Redesigning a minibinder against Ammecr1

The target is Ammecr1 from Schizosaccharomyces, possibly a single domain of it.

Target sequence: MEEKQYCYFCFEVVSATLEHRRIRNHADWKSWTDEVPLFVKFFFKQRLRKQLRGCIGTFQPRPLHVNLRYFSQQAAFHDDRFHPITVAELPFLECGIDLLVNFEPIDDPLDWVVGVHGLSIEFYVDRIRYSATYLPSVAAEQGWTQKETLLSLIRKSGFYGIPRNLKIQATRYQSSQVECSFEEYFKIVNRL

Starting binder sequence: MRFDARIIASGPIRVRTDDGREEEARFYLVRIRDDDGRSASYFFVAPDPAEAFAAVRETLRRLR

Predicted starting complex, target first:
Amino acid sequence: MEEKQYCYFCFEVVSATLEHRRIRNHADWKSWTDEVPLFVKFFFKQRLRKQLRGCIGTFQPRPLHVNLRYFSQQAAFHDDRFHPITVAELPFLECGIDLLVNFEPIDDPLDWVVGVHGLSIEFYVDRIRYSATYLPSVAAEQGWTQKETLLSLIRKSGFYGIPRNLKIQATRYQSSQVECSFEEYFKIVNRL
Amino acid sequence: MRFDARIIASGPIRVRTDDGREEEARFYLVRIRDDDGRSASYFFVAPDPAEAFAAVRETLRRLR
């Protein structure tokens, strides 16, 4: 219940922008000061099909209310893969938030669970830093093992040379997901 | 100082040579633990496990 308030807030931010009005105080959102990296997603749902409509986020841990406000607008209006969300689309939207949590350095870059953890790696070649990250869903969606994911991350970092002796610094993490429909949000803000 | 080295993964990898061609080679992921219990993992491309371990030993020698 409390976590769905984050989705309601994202819909309120987007709705207020589209309606050229100020955000209403439906929750004490300014008190959400924990610093949490996150991704905000919008899906367009029609019948039983659900398609990505926008997804923007950050790995930077900033106050939750700051990240939610900023990235709800970015996902709705500034994802270059899609046109900005319109007011006519609102009733068909679902909002999803991935809160990135439980960051754990690991000595073995394979010591993580596909479908549960995301993986971040870092290494240096001639004092140049290379890094890359996959969200928890990526390896599972691609059908990758931990080995395959590590190989992909090395290339995603921009390193294409012959790996002579890469000291791999790895961190696993998890995503806590919350979702709500625009209809759920609308009922809350228009409670009879 | 003594080191315990263990191959924890290996397999095929495609690499780009200096002339821009792609070749299939083999990688080795080697975990090294010292007498103090400190541990790190190193990713190598080498023709066989013996050369992977040799490269690790040389790397550690140069860091000392």
């Amino acid at each position: 219940m409390e976590e769905k308030q984050y989705c309601y807030f994202c819909f309120e931010v987007v709705s207020a922008t589209l309606e050229h009005r100020r955000i209403r105080n439906h929750a004490d959102w300014k008190s959400w000061t924990d610093e949490v990296p996150l991704f905000v997603k919008f899906f367009f749902k029609q019948r039983l099909r659900k398609q990505l409509r926008g997804c923007i986020g950050t790995f930077q841990p900033r106050p939750l209310h700051v990240n939610l406000r900023y990235f709800s607008q970015q996902a709705a209006f500034h994802d270059d893969r899609f046109h900005p969300i319109t007011v006519a689309e609102l009733p068909f939207l679902e909002c999803g938030i991935d809160l990135l949590v439980n960051f754990e350095p690991i000595d073995d870059p394979l010591d993580w669970v596909v479908g549960v953890h995301g993986l971040s790696i870092e290494f240096y070649v001639d004092r140049i830093r290379y890094s890359a990250t996959y969200l928890p869903s990526v390896a599972a969606e691609q059908g990758w093992t931990q080995k395959e994911t590590l190989l992909s991350l090395i290339r995603k970092s921009g390193f294409y040379g012959i790996p002579r002796n890469l000291k791999i610094q790895a961190t696993r993490y998890q995503s806590s997901q919350v979702e709500c429909s625009f209809e759920e949000y609308f009922k809350i803000v228009n409670r009879l | 100082m003594r080191f315990d080295a263990r191959i924890i993964a290996s397999g095929p990898i495609r690499v780009r040579t200096d002339d821009g061609r792609e070749e299939e080679a083999r990688f080795y992921l080697v975990r090294i633990r010292d007498d103090d219990g400190r541990s790190a993992s190193y990713f190598f491309v080498a023709p066989d496990p013996a050369e992977a371990f040799a490269a690790v030993r040389e790397t550690l020698r140069r860091l000392r």

Every structure and binding outcome here is predicted by computation, and none is measured.

1. What is your call on S41W in the binder: keep, cut or indifferent? Cut; predicted binding worsens greatly. Ser41, on the binder's third strand, hydrogen-bonds to the backbone of target Asp107, rests against Pro109 and pairs its own backbone with Ile168. Tryptophan has no hydroxyl and needs far more room, so it probably cannot fit this close junction. The variant has no reliable placement on the target, and the starting sequence remains the working design.

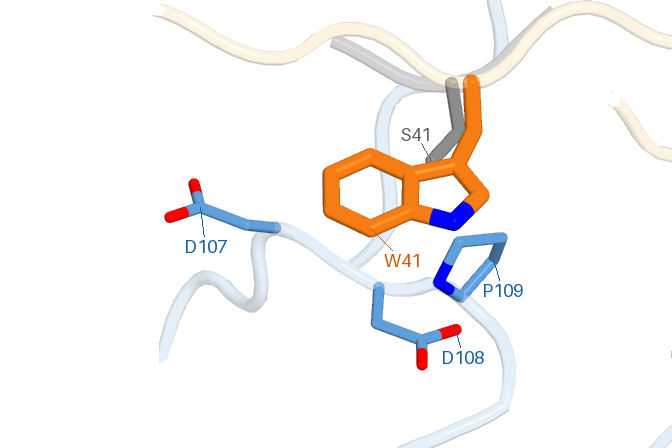
S41W beside target Asp107, Asp108 and Pro109, with the old side chain in gray, the new one in orange and the target's residues in blue. Throughout, dashed lines are the polar contacts of just the one model drawn; some don't hold up in repeat predictions, and the text doesn't count them.

2. Could S10G, R16Y and A40M together boost affinity for the target? No, they likely reduce it. On the binder's first strand, Ser10 has a hydrogen bond involving backbone with target Lys147, and Arg16 grazes Tyr160 and Ile162. Binder Ala40, on the third strand, only brushes target Lys167. Glycine may loosen the first strand, but the new complex is too uncertain to read and no single substitution can be blamed. All are dropped.

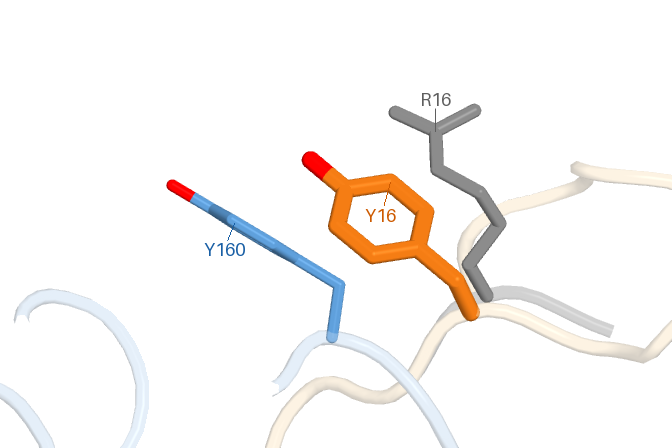
R16Y near target Tyr160.

3. Which way does binding move with A40E, F43R and F44E? Sharply downward, by prediction, with no dependable complex. All three lie on the binder's third strand, where Ala40 skims target Lys167 and Phe44 leans on Asn165. Binder Phe43 nestles among target Leu150, Leu151, Ile154, Pro163 and Ile168, while its backbone pairs with Leu166. Putting charged arginine in that greasy pocket is a plausible cause, though the glutamates may also contribute. The set is discarded.

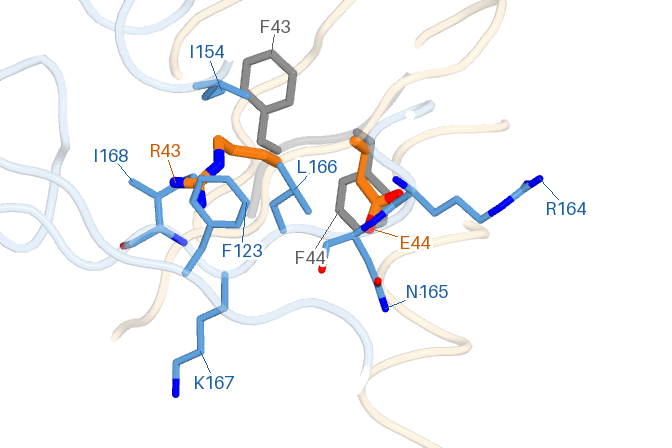
F43R and F44E, laid onto the earlier design's pose, with target Phe123, Ile154 and Arg164 through Ile168.

4. Should the F43K variant bind worse than the working design? Yes, it is expected to bind far worse, and it is set aside. This step isolates position 43, and replacing that ring alone is enough to leave the binding mode unresolved. Lysine would have to give up water around its charge to enter the pocket, and its thin chain would fill the space poorly. The pocket appears to need a nonpolar occupant.

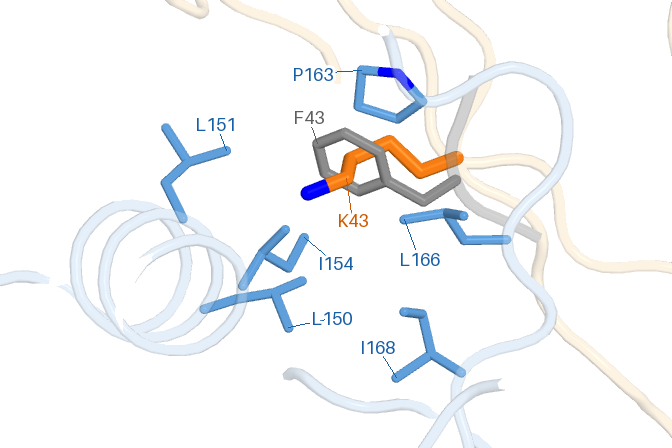
F43K, laid onto the earlier design's pose, among target Leu150, Leu151, Ile154, Pro163, Leu166 and Ile168.

5. Would you keep I8A, Y42D and F44W, cut them or shrug? Cut them; computed binding falls steeply and no trustworthy complex emerges. Binder Ile8, on the first strand, lightly touches the target loop from Asp108 to Leu110. Binder Tyr42 lies against target Lys167, and binder Phe44 against Asn165. Aspartate might seem a good partner for lysine, but it sacrifices the ring's broad surface and is a poor strand former. That is only one candidate explanation, since the other positions change too.

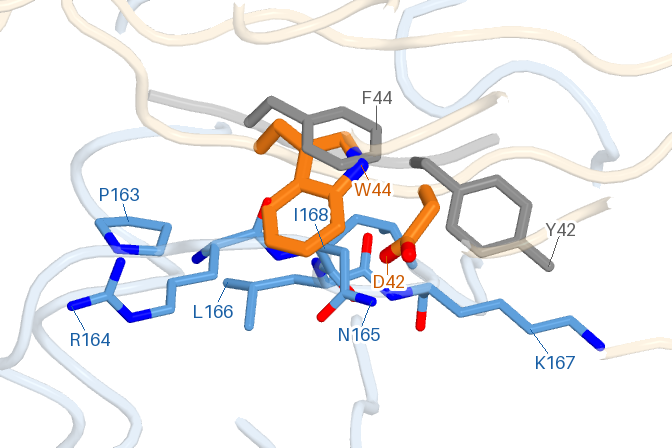
F44W and Y42D, laid onto the earlier design's pose, along target Pro163 through Ile168.

6. Could R31L strengthen the binder's hold? Yes, it likely does. Arg31, on the binder's second strand, hardly reaches target Asp107 and Asp108 and forms no salt bridge with them, despite its opposite charge. Leucine settles against Asp107, suggesting that a compact side chain that makes contact serves better here than a long, charged one that makes little. Binder Ile13 loses touch with target Leu151, but the net result is favorable, and R31L joins the working design.

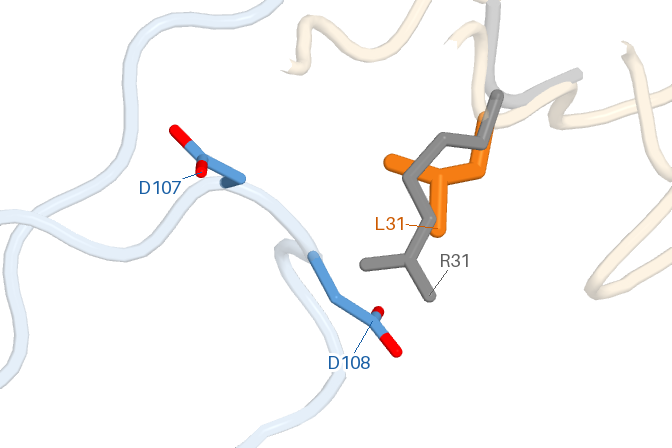
R31L next to target Asp107 and Asp108.

7. In which direction does F44Y take binding? Upward, according to the prediction, so it is carried forward. The binder's new tyrosine lies against target Asn165 just as phenylalanine does, and its hydroxyl may suit this polar setting. The visible differences are elsewhere. Binder Ser39 gains a hydrogen bond to target Asp107, binder Ile13 returns to target Leu151, and binder Phe43 gains a backbone bond to target Asn165. Binder Val45 gives up its backbone bond to target Pro163. The benefit may therefore come from a small resettling of the sheet.

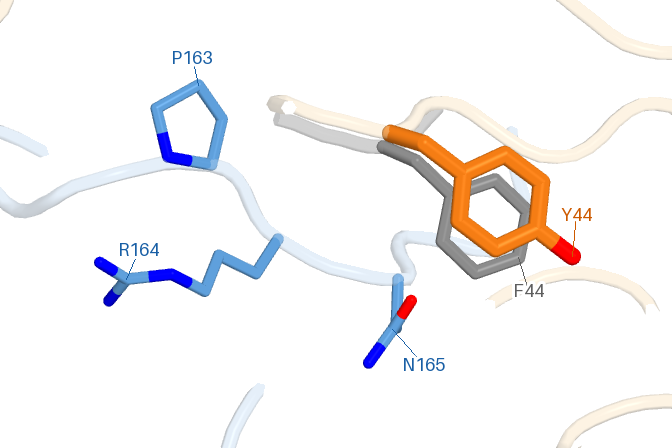
F44Y beside target Pro163, Arg164 and Asn165.

8. Is F27W expected to bind worse than the working design? Yes, far worse, and it is rejected. Phe27, on the binder's second strand, lies against Lys147 and Leu151 of a target helix, and tryptophan touches the same residues. However, binder Ser10 loses its hydrogen bond to target Lys147 and binder Ile13 parts from Leu151, while binder Val45 picks up a backbone bond to target Arg164. The larger ring probably props the neighboring first strand away from the helix.

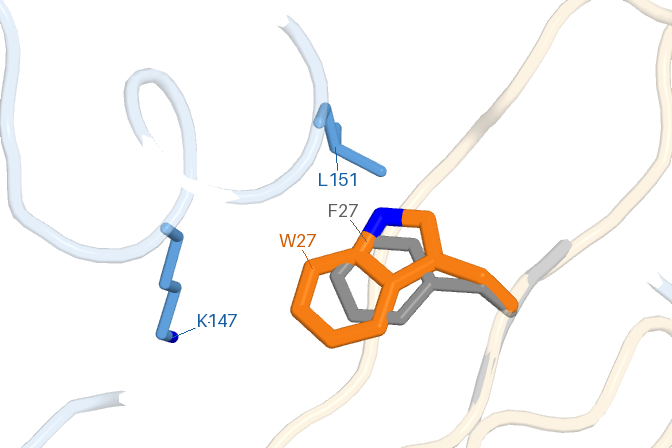
F27W against target Lys147 and Leu151.

9. What is the verdict on I8L, E24D and A55K: keep, cut or indifferent? Keep; modelled binding improves, and all three enter the working design. Binder Ile8 by now rests on target Asp108, as does its leucine replacement. Position 24, on the second strand, has no lasting target contact either way. Lys55, on the binder's helix, newly grazes target Pro163 and Arg164.

Elsewhere, binder Arg16 now lies against target Tyr160 and pairs backbones with it, which may secure the first strand. Binder Phe43 gains contact with target Leu166 while losing Leu150 and Pro163, and binder Ile13 again leaves target Leu151. The credit belongs to the group, since none of these substitutions is tested alone.

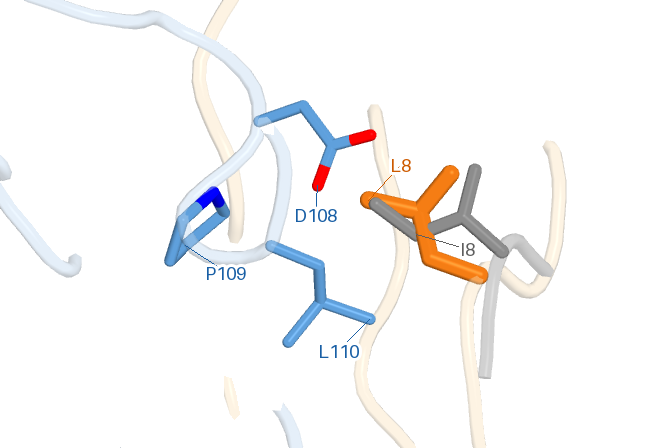
I8L near target Asp108, Pro109 and Leu110.

10. Might S39Y raise affinity for the target? No, it likely lowers it. Ser39, on the binder's third strand, both touches target Asp107 and hydrogen-bonds to it. Tyrosine keeps the contact but loses the bond, presumably because its hydroxyl sits too far from the backbone to take serine's place. The working design retains serine.

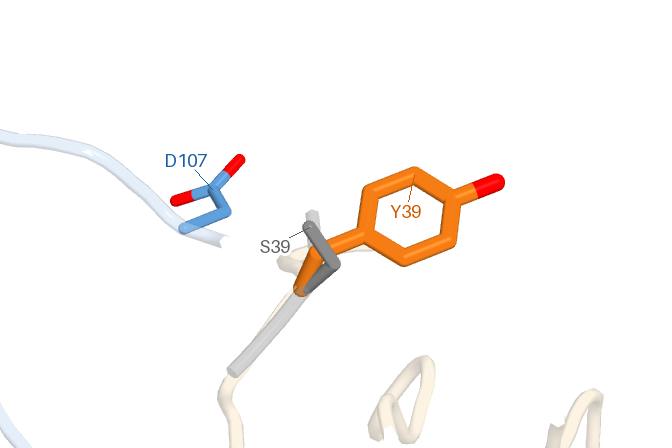
S39Y beside target Asp107.

11. Where does binding go with L8W, R16Y and S39Q? A long way down in the prediction, so none is kept. Each alters a binder residue already in contact: Leu8 with target Asp108, Arg16 with Tyr160, and Ser39 with Asp107. Tryptophan may crowd the loop, and glutamine may be too long to reproduce serine's hydrogen bond. With no credible placement for the variant, these possibilities cannot be separated.

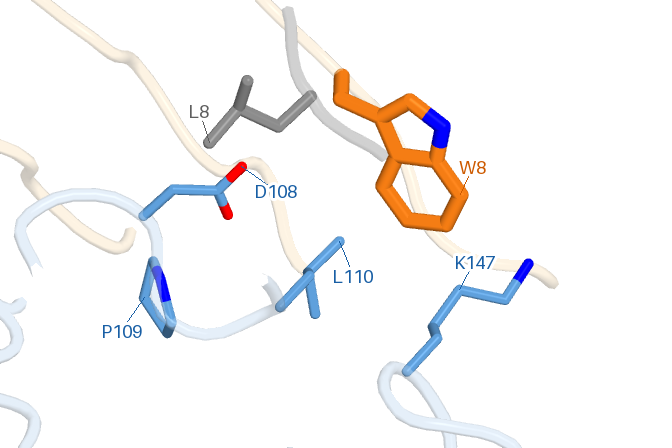
L8W, laid onto the earlier design's pose, with target Asp108, Pro109, Leu110 and Lys147.

12. Should a variant with I13Y, S39W and Y42F bind worse than the working design? Yes, it is predicted to bind much worse, and it is dropped. Binder Ile13 now rests on target Arg155, Ser39 bonds to target Asp107, and Tyr42 lies along target Lys167. The variant adds bulk at the first two positions and removes a hydroxyl at the third, and its position on the target is uncertain. The result fits a preference for serine at 39, although only step 10 tests that position alone.

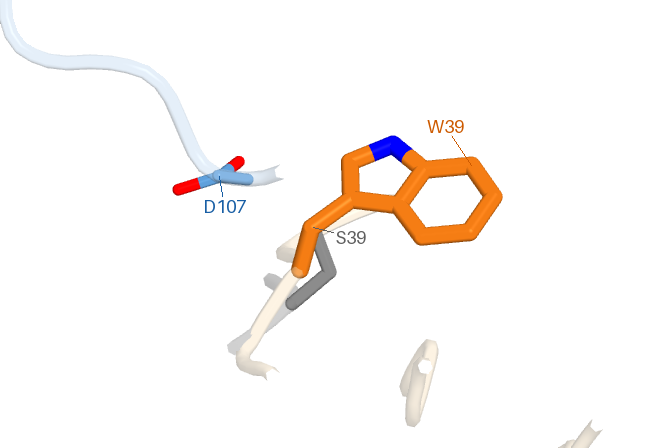
S39W, laid onto the earlier design's pose, next to target Asp107.

13. How would you call R62S: keep, cut or indifferent? Indifferent; predicted binding is about flat. Arg62, on the binder's helix, touches target Arg164, bringing like charges close together. Serine has no lasting contact with the target, so it removes both the repulsion and the packing. These effects may cancel, or both may be minor. Arginine stays in the working design.

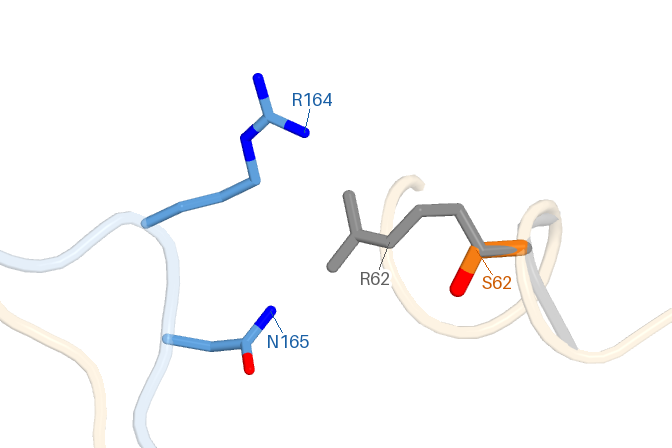
R62S near target Arg164 and Asn165.

14. Could A5P boost binding? No, it likely stays level. Position 5 is early in the binder's first strand, and neither alanine nor proline engages the target there. Proline often disrupts strands because it lacks a backbone amide hydrogen, but it seems tolerated this near the end of the chain. With nothing gained, alanine remains.

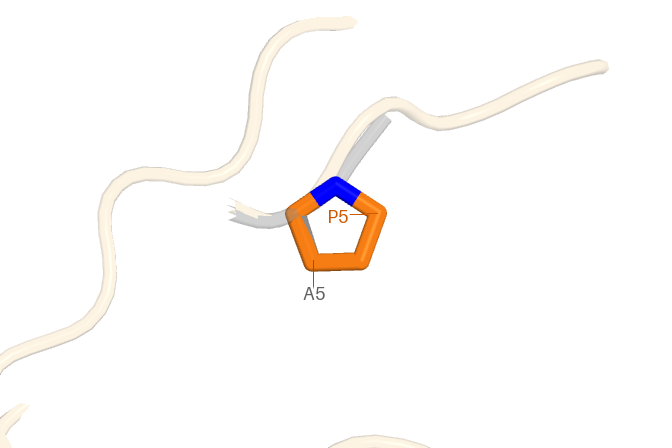
A5P, with no target residue close enough to be drawn.

15. Which way does L29E push binding? Steeply downward, as modelled. Leu29, on the binder's second strand, fits against the nonpolar target residues Pro109, Leu110 and Leu150. With glutamate, the binder adopts a different pose, in which the new side chain forms a salt bridge with target Arg69. Burying a charge at the original site is probably too costly, and the salt bridge evidently does not make up for the lost fit. Leucine stays.

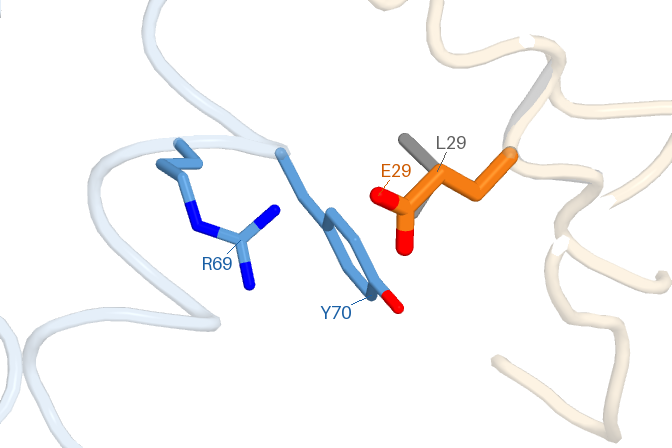
L29E, with the old binder laid onto the new pose, near target Arg69 and Tyr70.

16. Would you expect F43Y to bind worse than the working design? Yes, the prediction is far worse, and phenylalanine is retained. The binder's tyrosine keeps the contacts with target Leu151, Ile154, Leu166 and Ile168 and the backbone pairing with Leu166, and it even adds Pro163. The contacts alone therefore do not explain the loss. A reasonable inference, consistent with the lysine and arginine variants, is that this pocket penalizes a buried polar group. The same added hydroxyl is favored at neighboring position 44, which faces asparagine.

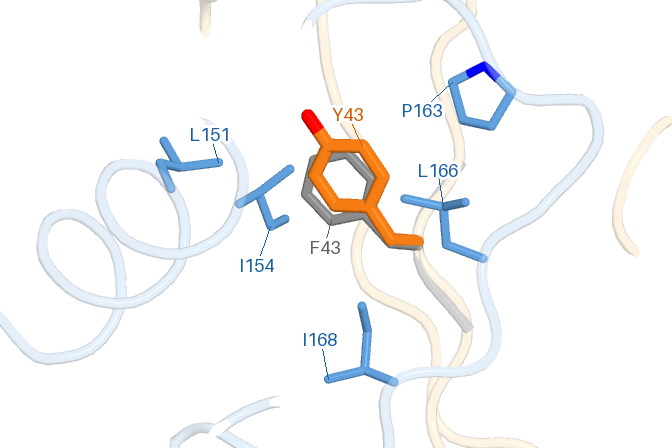
F43Y among target Leu151, Ile154, Pro163, Leu166 and Ile168.

The best design overall is the one from step 9, carrying I8L, E24D, R31L, F44Y and A55K. It is predicted to bind far better than the starting binder, with a confidently modelled interface.

Final binder sequence: MRFDARILASGPIRVRTDDGREEDARFYLVLIRDDDGRSASYFYVAPDPAEAFAKVRETLRRLR

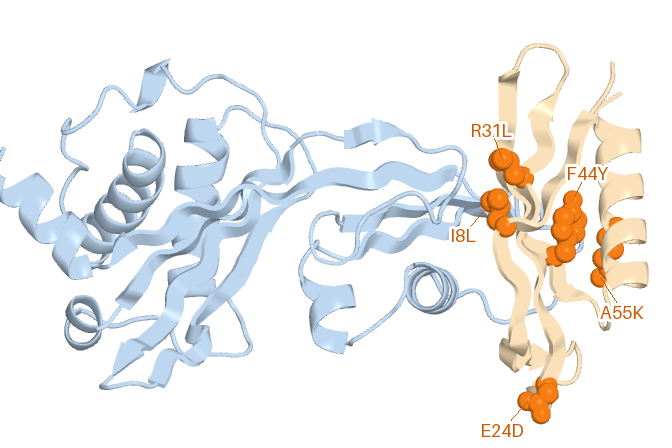
The whole final complex, with the target in pale blue, the binder in pale orange and the side chains that differ from the start as orange spheres.

Against this target, the predictions favor a sheet whose third strand pairs backbones with target Leu166 and Ile168 and whose first strand reaches Lys147, Arg155 and Tyr160. Nonpolar binder residues carry the center: Phe43 in the pocket of target Leu151, Ile154, Leu166 and Ile168, Leu29 against Pro109, Leu110 and Leu150, and Phe27 against Lys147 and Leu151. Around target Asp107, they favor small hydrogen-bonding serines at binder positions 39 and 41 and leucine at 31. Beside target Asn165, they prefer tyrosine to phenylalanine at binder position 44.

The changes to avoid, by these predictions, are a charge at binder position 29 or 43, even an added hydroxyl at 43, a larger ring at 27, and bulky aromatics at 39 or 41. The substitutions tried at positions 5 and 62 make little computed difference.